# Nanobody design review: target 55

The nanobody covered a surface of target 55 where an exposed stretch of β-strand met a helical region and a short loop, presenting aromatic and aliphatic side chains among polar groups. All structures, and every gain, loss or tie described here, were computational estimates rather than measurements.

Target sequence: MGLVTNLEIRINSIQFVDDERVNVRFQGVDQEGQINLNGYVVATQMEYFQNAGMDPLKELVKQKIVERIEGTGVEEEGAAE

Starting nanobody: QVQLVESGGGLVQAGASLRLSCAASGSIRLGKSSSFGWYRQAPGKQRELVAAITAISGNTNYADSVKGRFTISRDRAKNMVYLQMNSLKPEDTAVYYCNFLYFKGGEYQSSWGQGTQVTVSS

This is the structural model for those sequences.
């Protein structure tokens, strides 16, 4: 049994911060409880509405966490990919 | 419990207009995360966002495919949500659903109506 890499995401709050942005606050724990995260991700209102529902929203949060982790070490230029 | 009932669908020719209505009733809780939306589902496709409006600030969001043609609006006094659909295209053919979203205390309320059919013939 190797390390479990999936995070269990719990969404703590949803806040419309302006006419374009939504802060989604979360806590994340891996299956073995060795990694603990908390914070928030920023989504557009469009992304939020396109992912309406608890499960789709958790997946959106995971996607944005991964983007933050994998985007380090390179000059930032539009992350539309 | 929130109950949503859509009306106003029908069969029209391309280029025509329709106005969809959604009556919201029951125990409606409005908070900063509350919103109403219109979604649609064509045969063989997944449900997709059409338009949404935030309940408190009234900010609107539209799918790219409907921008400039569709307008979402809300009558707060009557608890009605509308979708004005102009310049209809055959691609707009779908069942249209009204939706209410509310998040508080770790709980997500996502209420859906039964849908109203819109068919646009060329």
């Amino acid at each position: 049994m190797g390390l479990v890499t999936n995070l269990e995401i719990r969404i703590n709050s949803i806040q419309f911060v302006d006419d374009e942005r939504v802060n989604v606050r979360f806590q994340g724990v891996d299956q073995e409880g060795q990694i603990n995260l908390n914070g928030y991700v920023v989504a557009t209102q469009m992304e939020y509405f396109q992912n309406a529902g608890m499960d789709p929203l958790k997946e959106l949060v995971k996607q944005k966490i991964v983007e933050r982790i994998e985007g380090t070490g390179v000059e930032e230029e539009g992350a539309a990919e | 419990q929130v109950q949503l009932v859509e009306s106003g669908g029908g069969l029209v020719q391309a280029g025509a207009s329709l106005r969809l209505s959604c009556a919201a009733s029951g125990s409606i809780r409005l908070g900063k995360s509350s919103s109403f939306g219109w979604y649609r589902q064509a045969p063989g496709k997944q449900r997709e966002l059409v338009a949404a409006i935030t309940a408190i600030s009234g900010n609107t969001n539209y799918a790219d495919s409907v921008k400039g043609r569709f307008t979402i609006s809300r009558d707060r006094a009557k608890n009605m949500v509308y979708l004005q659909m102009n310049s209809l295209k055959p691609e707009d053919t779908a069942v249209y659903y009204c939706n209410f979203l509310y998040f508080k205390g770790g709980e997500y309320q996502s209420s859906w109506g039964q849908g109203t059919q819109v068919t646009v013939s060329s």

Residues are numbered sequentially along each chain, not by an antibody scheme. At the start, binder Ser35, Leu49, Ala52, Thr54 and Asn61 surrounded the target's helical Phe49. In CDR3, Phe103 lay along the target strand from Ile11 to Ile14, with Tyr108 against target Tyr48 and Met54. Each candidate was built from the current lead, initially this design, and compared with it.

## 1. p.Gly105Ser

The CDR3 edit p.Gly105Ser left the prediction essentially unchanged, and the lead stayed. Neither residue kept contact with the target. Nearby, binder Tyr108 traded its hydrogen bond to target Tyr48 for one to the backbone of target Gly53.

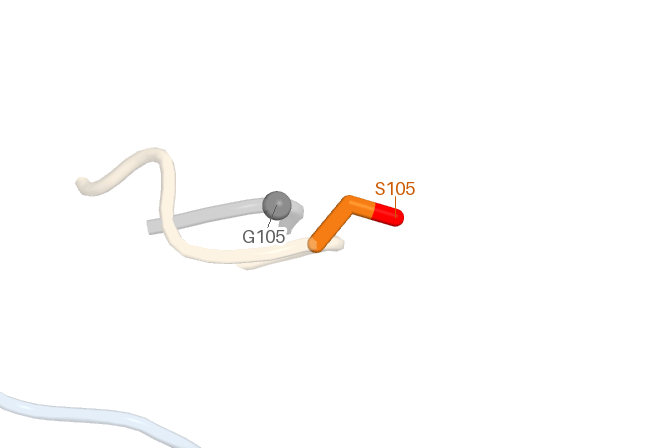
The p.Gly105Ser site, with no target residue near enough to draw; close-ups show old side chains in gray, new ones in orange and target residues in blue. Dashes in these pictures mark polar contacts in a single prediction; the text counts only contacts that most of the models share.

## 2. p.Ser35Phe

In CDR1, p.Ser35Phe produced a large predicted loss. The small serine had rested against target Phe49, and with phenylalanine the complex could not be modelled reliably. There was probably too little room for another ring.

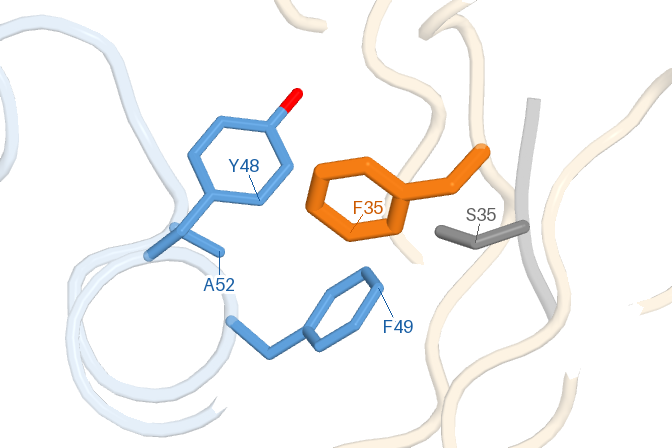
The p.Ser35Phe edit with target Tyr48, Phe49 and Ala52.

## 3. p.Asn59His, p.Asn61Tyr, p.Phe103Trp and p.Tyr108Leu

Combining p.Asn59His, p.Asn61Tyr, p.Phe103Trp and p.Tyr108Leu put the candidate behind in the prediction. In CDR2, His59 still hydrogen-bonded to target Asp19 and Gln45, but Tyr61 gave up the asparagine's bond to Gln45. In CDR3, Trp103 lost target Asn12 and Ile14, and Leu108 only grazed the surface that tyrosine had covered. Any of these could have contributed.

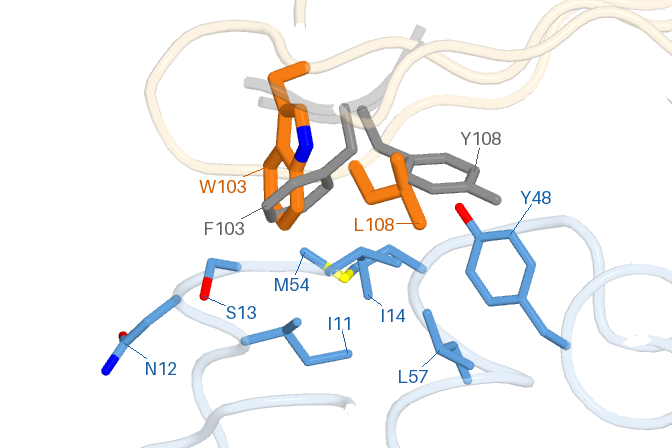
The p.Phe103Trp and p.Tyr108Leu edits with target Ile11 to Ile14, Tyr48, Met54 and Leu57.

## 4. p.Arg29Thr

With p.Arg29Thr, the prediction held level. This CDR1 position engaged the target in neither form, so the arginine's charge appeared dispensable.

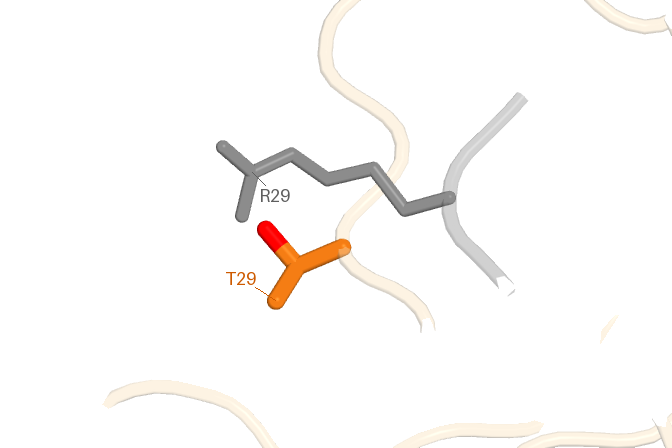
The p.Arg29Thr site, with no target residue near enough to draw.

## 5. p.Ser35Tyr, p.Ala52Pro, p.Asn59Ile and p.Tyr108Phe

A large predicted loss followed p.Ser35Tyr, p.Ala52Pro, p.Asn59Ile and p.Tyr108Phe. No dependable binding geometry emerged. Crowding of target Phe49 by a ring at binder position 35 was a plausible cause, as in candidate 2. However, proline also constrained the CDR2 backbone, and the other edits removed side-chain hydrogen-bonding groups.

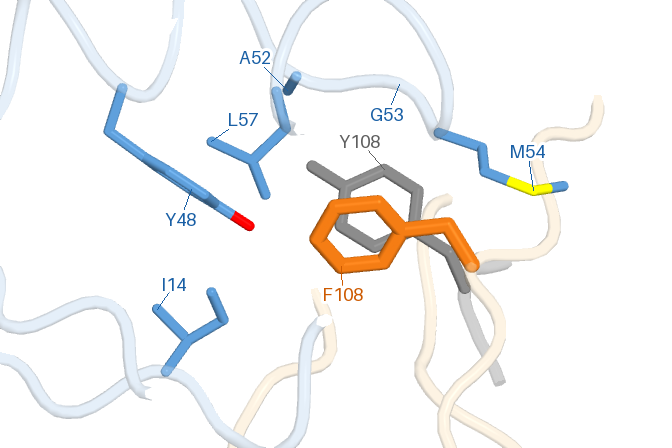
The p.Tyr108Phe edit with target Ile14, Tyr48, Ala52, Gly53, Met54 and Leu57.

## 6. p.Asn61Phe and p.Phe103Trp

The pair p.Asn61Phe and p.Phe103Trp came out behind in the prediction. Phe61 reached target Met46 but could not hydrogen-bond to Gln45, while Trp103 kept the target strand and lost Met54. Larger rings at these binder positions had again accompanied a loss, though their separate effects remained unknown.

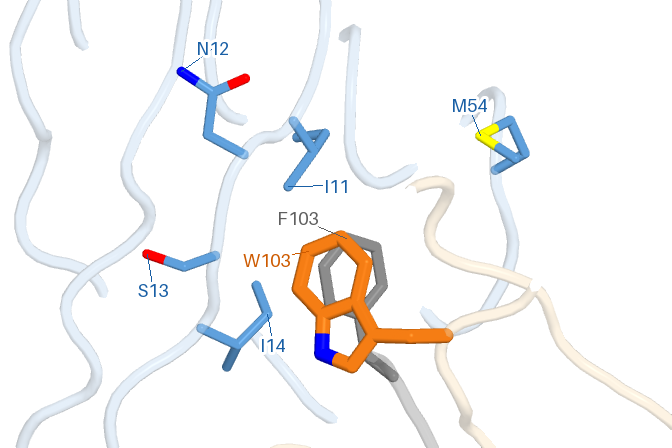
The p.Phe103Trp edit with target Ile11 to Ile14 and Met54.

## 7. p.Phe103Leu

On its own, p.Phe103Leu made no appreciable predicted difference, so the lead kept phenylalanine. Leucine covered the same target strand residues and added a backbone-to-backbone hydrogen bond with Ile14, while losing target Met54. The position evidently did not require an aromatic ring.

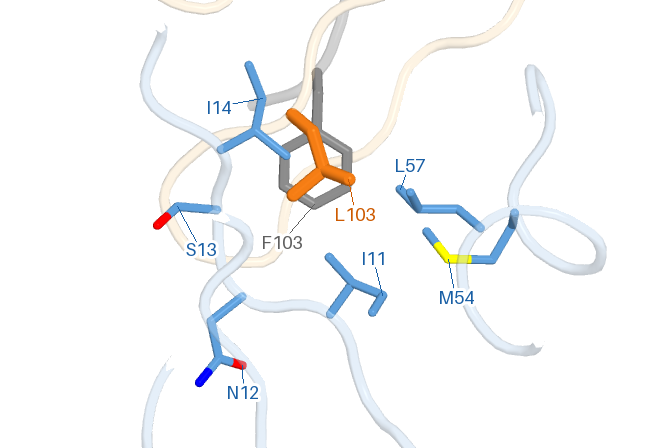
The p.Phe103Leu edit with target Ile11 to Ile14, Met54 and Leu57.

## 8. p.Ser33Asp and p.Asn61Asp

The candidate carrying p.Ser33Asp and p.Asn61Asp fell far behind in the prediction. It had no reliable modelled complex. Binder Ser33 had only brushed target Ile14, Phe16 and Tyr48, whereas Asn61 had bonded to Gln45 and leaned on Phe49. Aspartate at 61 removed a hydrogen-bond donor and put a charge beside that ring, a possible cause that this pair could not isolate.

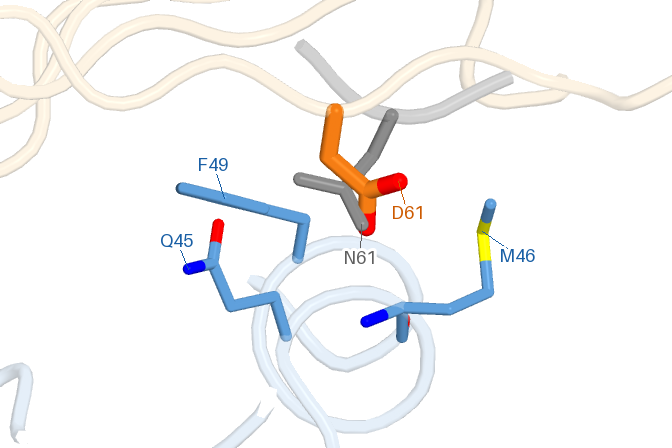
The p.Asn61Asp edit with target Gln45, Met46 and Phe49.

## 9. p.Leu30Tyr and p.Thr54Ile

Together, p.Leu30Tyr and p.Thr54Ile gave a predicted gain, and this candidate became the current lead. CDR1 position 30 stayed clear of the target. In CDR2, Ile54 retained threonine's contact with target Phe16 but lost that with Phe49. A fully nonpolar side chain may have suited Phe16 better, although the contacts did not establish which edit helped.

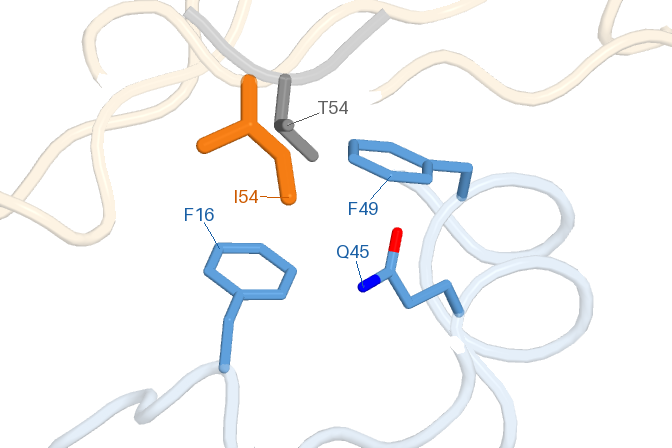
The p.Thr54Ile edit with target Phe16, Gln45 and Phe49.

## 10. p.Ser33Asn, p.Asn61Asp, p.Phe103Met and p.Ser110Asp

The edits p.Ser33Asn, p.Asn61Asp, p.Phe103Met and p.Ser110Asp brought a large predicted loss. The nanobody could no longer be placed with confidence. The replaced residues had touched the target strand, the helix and, lightly, loop residue Gly53. Binder Asp61 was shared with candidate 8, which strengthened the suspicion against it without settling the matter.

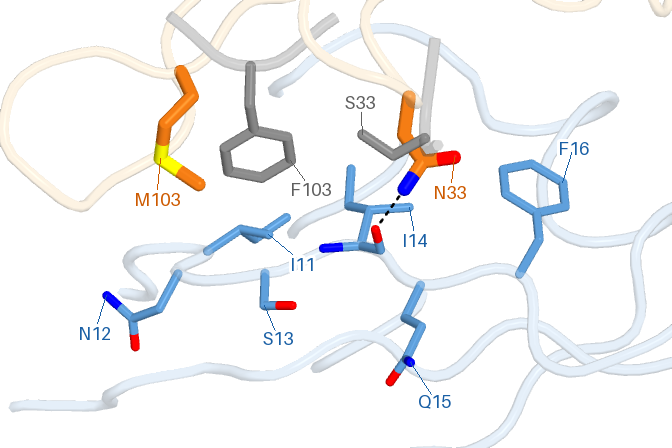
The p.Ser33Asn and p.Phe103Met edits with target Ile11 to Phe16.

## 11. p.Leu101Asn

The single CDR3 edit p.Leu101Asn came out ahead in the prediction and was carried forward. Leucine had pressed against target Tyr48, Phe49 and Ala52, whereas asparagine merely skimmed Tyr48. Meanwhile, framework Arg47 gained a hydrogen bond to the backbone of target Ala52, and binder Tyr108 regained one to Tyr48. The smaller, polar residue may have let its neighbours settle better; its own contacts did not explain the gain.

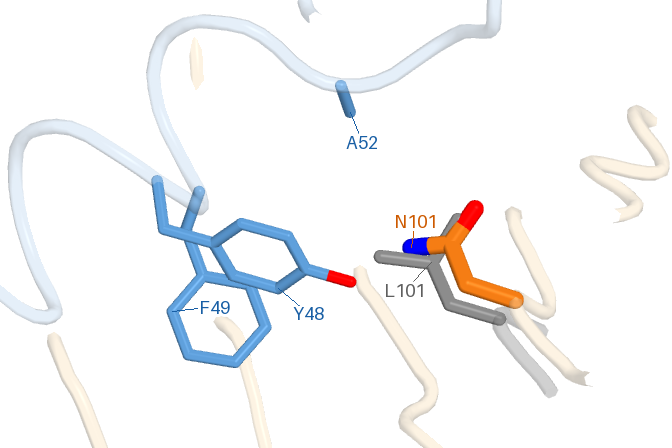
The p.Leu101Asn edit with target Tyr48, Phe49 and Ala52.

## 12. p.Ser33Asp and p.Lys104Ala

Pairing p.Ser33Asp with p.Lys104Ala was neutral in the prediction, and neither was adopted here. Binder Asp33 touched target Ile14 as serine had, and CDR3 position 104 stayed off the interface. This tolerance of Asp33, albeit in a different lead, pointed further toward Asp61 as the trouble in candidate 8.

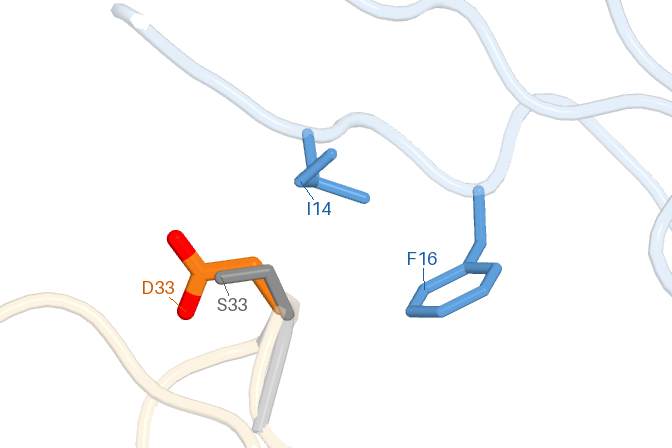
The p.Ser33Asp edit with target Ile14 and Phe16.

## 13. p.Ser33Thr, p.Ile54Leu, p.Gly106Ala and p.Tyr108Asp

With p.Ser33Thr, p.Ile54Leu, p.Gly106Ala and p.Tyr108Asp, the predicted loss was large. Binder Thr33 added contact with target Phe16 and Leu54 with Phe49, but CDR3 retreated. Ala106 lost glycine's light touch on the strand, and binder Glu107 lost its salt bridge to target Arg10. Where Tyr108 had covered target Ile11, Ile14, Met54 and Leu57, aspartate only brushed Met54. A short, charged side chain on this hydrophobic patch was the likeliest, though unisolated, cause.

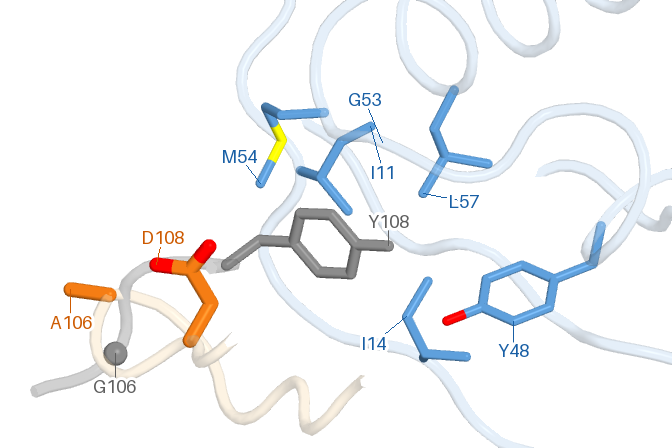
The p.Tyr108Asp and p.Gly106Ala edits with target Ile11, Ile14, Tyr48, Gly53, Met54 and Leu57.

## 14. p.Gly105Ser

Applied to the current lead, p.Gly105Ser produced a predicted tie and was not kept. The position again stayed away from the target. Binder Arg47 lost its bond to target Ala52, suggesting that this bond mattered little.

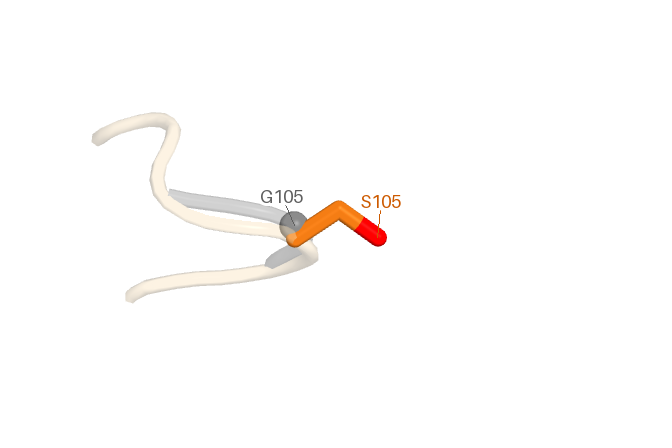
The p.Gly105Ser site, with no target residue near enough to draw.

## 15. p.Ser35Arg

The edit p.Ser35Arg left the candidate far behind in the prediction. Serine's snug contact with target Phe49 gave way to a complex too uncertain to interpret. Since a flexible, charged residue fared like the aromatic ones, bulk was probably the common problem.

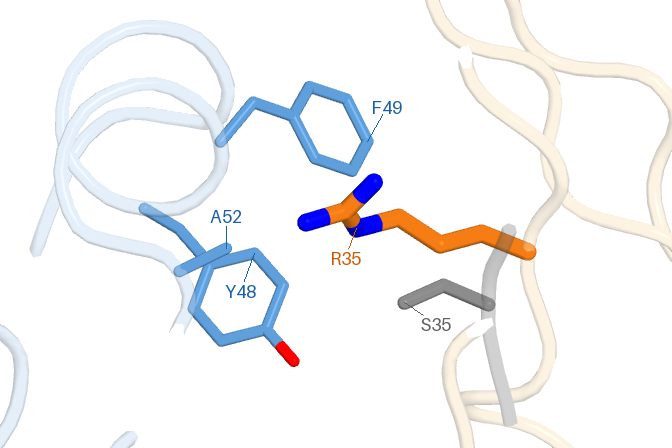
The p.Ser35Arg edit with target Tyr48, Phe49 and Ala52.

## 16. p.Ala55Val

Neither a predicted gain nor a loss came from p.Ala55Val, and alanine stayed. Although next to binder Ile54 in CDR2, neither residue held on to the target, so the added hydrophobic bulk found no partner.

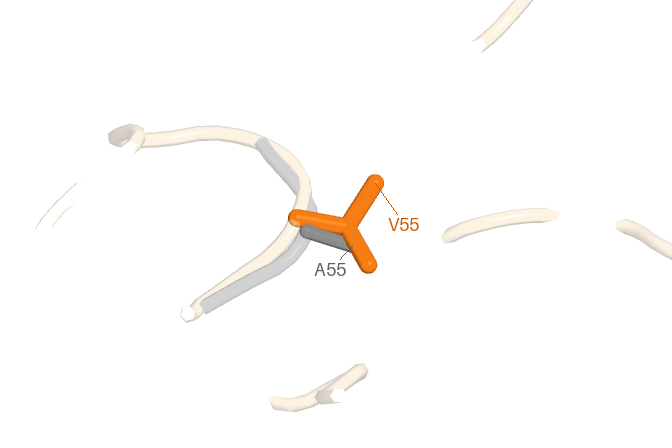
The p.Ala55Val site, with no target residue near enough to draw.

## 17. p.Ser33Lys, p.Ile54Leu, p.Gly106Pro and p.Ser110Val

Introducing p.Ser33Lys, p.Ile54Leu, p.Gly106Pro and p.Ser110Val caused a large predicted loss. No trustworthy arrangement remained to inspect. Lysine might have crowded target Ile14, proline might have distorted CDR3, and valine altered the contact with target Gly53. Binder Leu54, facing target Phe16, could not be judged separately.

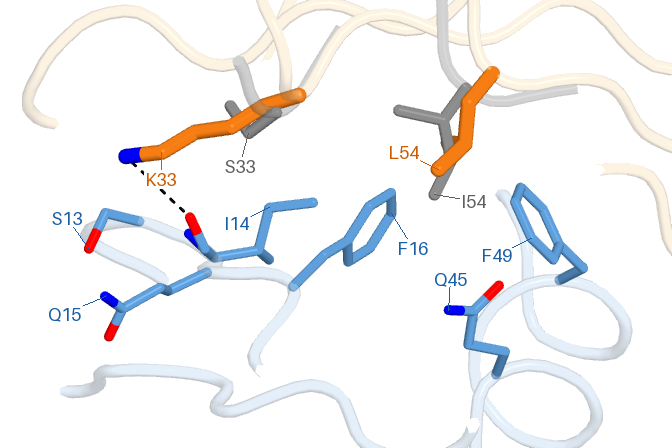
The p.Ser33Lys and p.Ile54Leu edits with target Ser13 to Phe16, Gln45 and Phe49.

## 18. p.Ser35Thr and p.Tyr108His

In the prediction, p.Ser35Thr with p.Tyr108His came out behind. Binder Thr35 kept target Phe49 and added Phe16, so a modest enlargement preserved the complex. His108 retained target Ile11 and Leu57 but lost Ile14, Met54 and the bond to Tyr48. The smaller, more polar ring probably covered the patch less well, though threonine may have contributed.

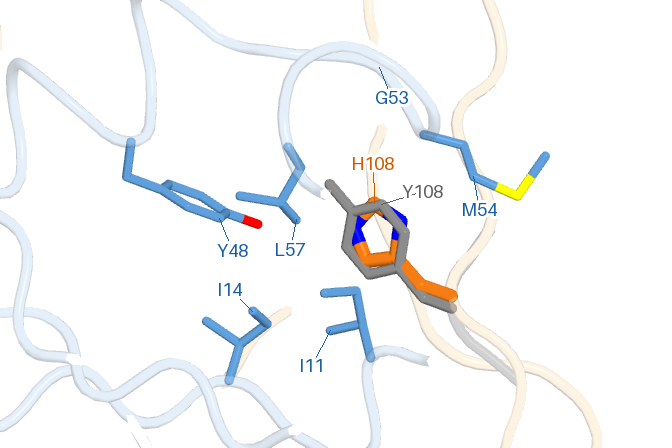
The p.Tyr108His edit with target Ile11, Ile14, Tyr48, Gly53, Met54 and Leu57.

## 19. p.Ser33Asp, p.Asn59Gly, p.Phe103Ile and p.Lys104Ala

The combination of p.Ser33Asp, p.Asn59Gly, p.Phe103Ile and p.Lys104Ala delivered a predicted gain and became the current lead. Binder Asp33 still touched target Ile14, and Ala104 remained uninvolved. Gly59 gave up the bond to target Gln45, and Ile103 touched only target Ser13. Binder Tyr108, however, gained backbone pairing with target Ile11, a hydrogen bond to the Gly53 backbone, and packing against Tyr48 in place of a hydrogen bond.

The edits at 33 and 104 had been neutral together, which implicated position 59, position 103 or the combination. A smaller residue at 103 may have made room for Tyr108.

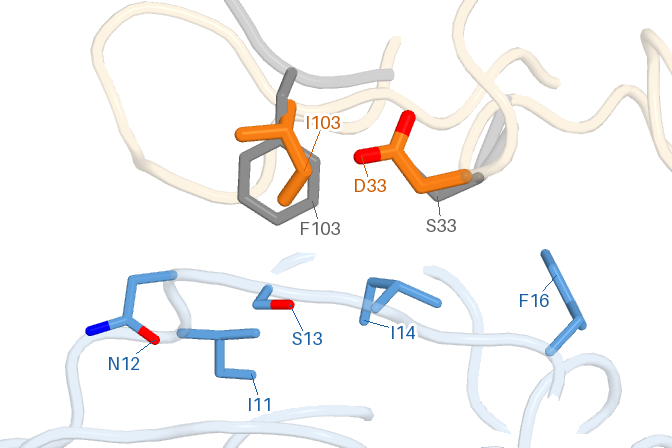
The p.Phe103Ile and p.Ser33Asp edits with target Ile11 to Ile14 and Phe16.

## The resulting design and what the target favored

Candidate 19 was the best overall, far ahead of the start in the prediction and with a confidently modelled interface. It carried p.Leu30Tyr, p.Ser33Asp, p.Thr54Ile, p.Asn59Gly, p.Leu101Asn, p.Phe103Ile and p.Lys104Ala.

Final nanobody: QVQLVESGGGLVQAGASLRLSCAASGSIRYGKDSSFGWYRQAPGKQRELVAAIIAISGGTNYADSVKGRFTISRDRAKNMVYLQMNSLKPEDTAVYYCNFNYIAGGEYQSSWGQGTQVTVSS

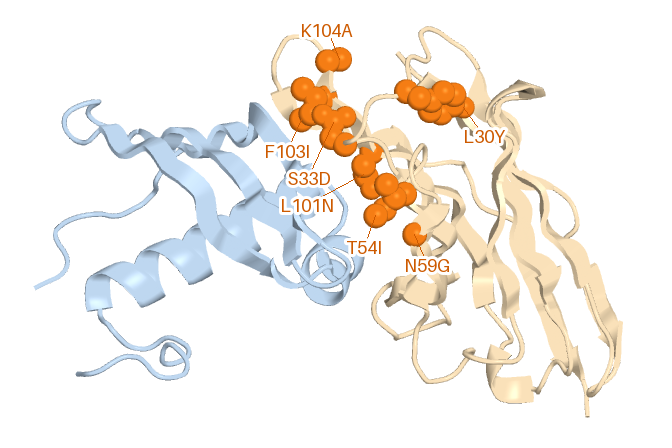
The whole final complex, with the target in pale blue, the binder in pale orange and side chains that differ from the start as orange spheres.

The predictions favored a close fit around target Phe49, supplied by binder Ser35, Tyr39, Leu49, Ala52 and Asn61. Position 35 needed to stay small. At 61 they favored a neutral amide able to bond to target Gln45, although replacements were tested only alongside other edits. Ile54 offered a nonpolar partner for target Phe16.

The other anchor was binder Tyr108, spread across target Ile11, Ile14, Tyr48, Gly53, Met54 and Leu57, with Ser110 bonding to the Gly53 backbone. Every candidate replacing this tyrosine fell behind, always with other edits present, yet its hydrogen bond to Tyr48 was dispensable. Nearby, the predictions preferred asparagine to leucine at binder position 101 and accepted an aliphatic residue at 103.

Binder edits away from the interface, at 29, 55 and 105, changed little. The predictions argued most clearly against bulk at 35 and, less directly, against aspartate or aromatic rings at 61, tryptophan at 103, and smaller or charged side chains at 108.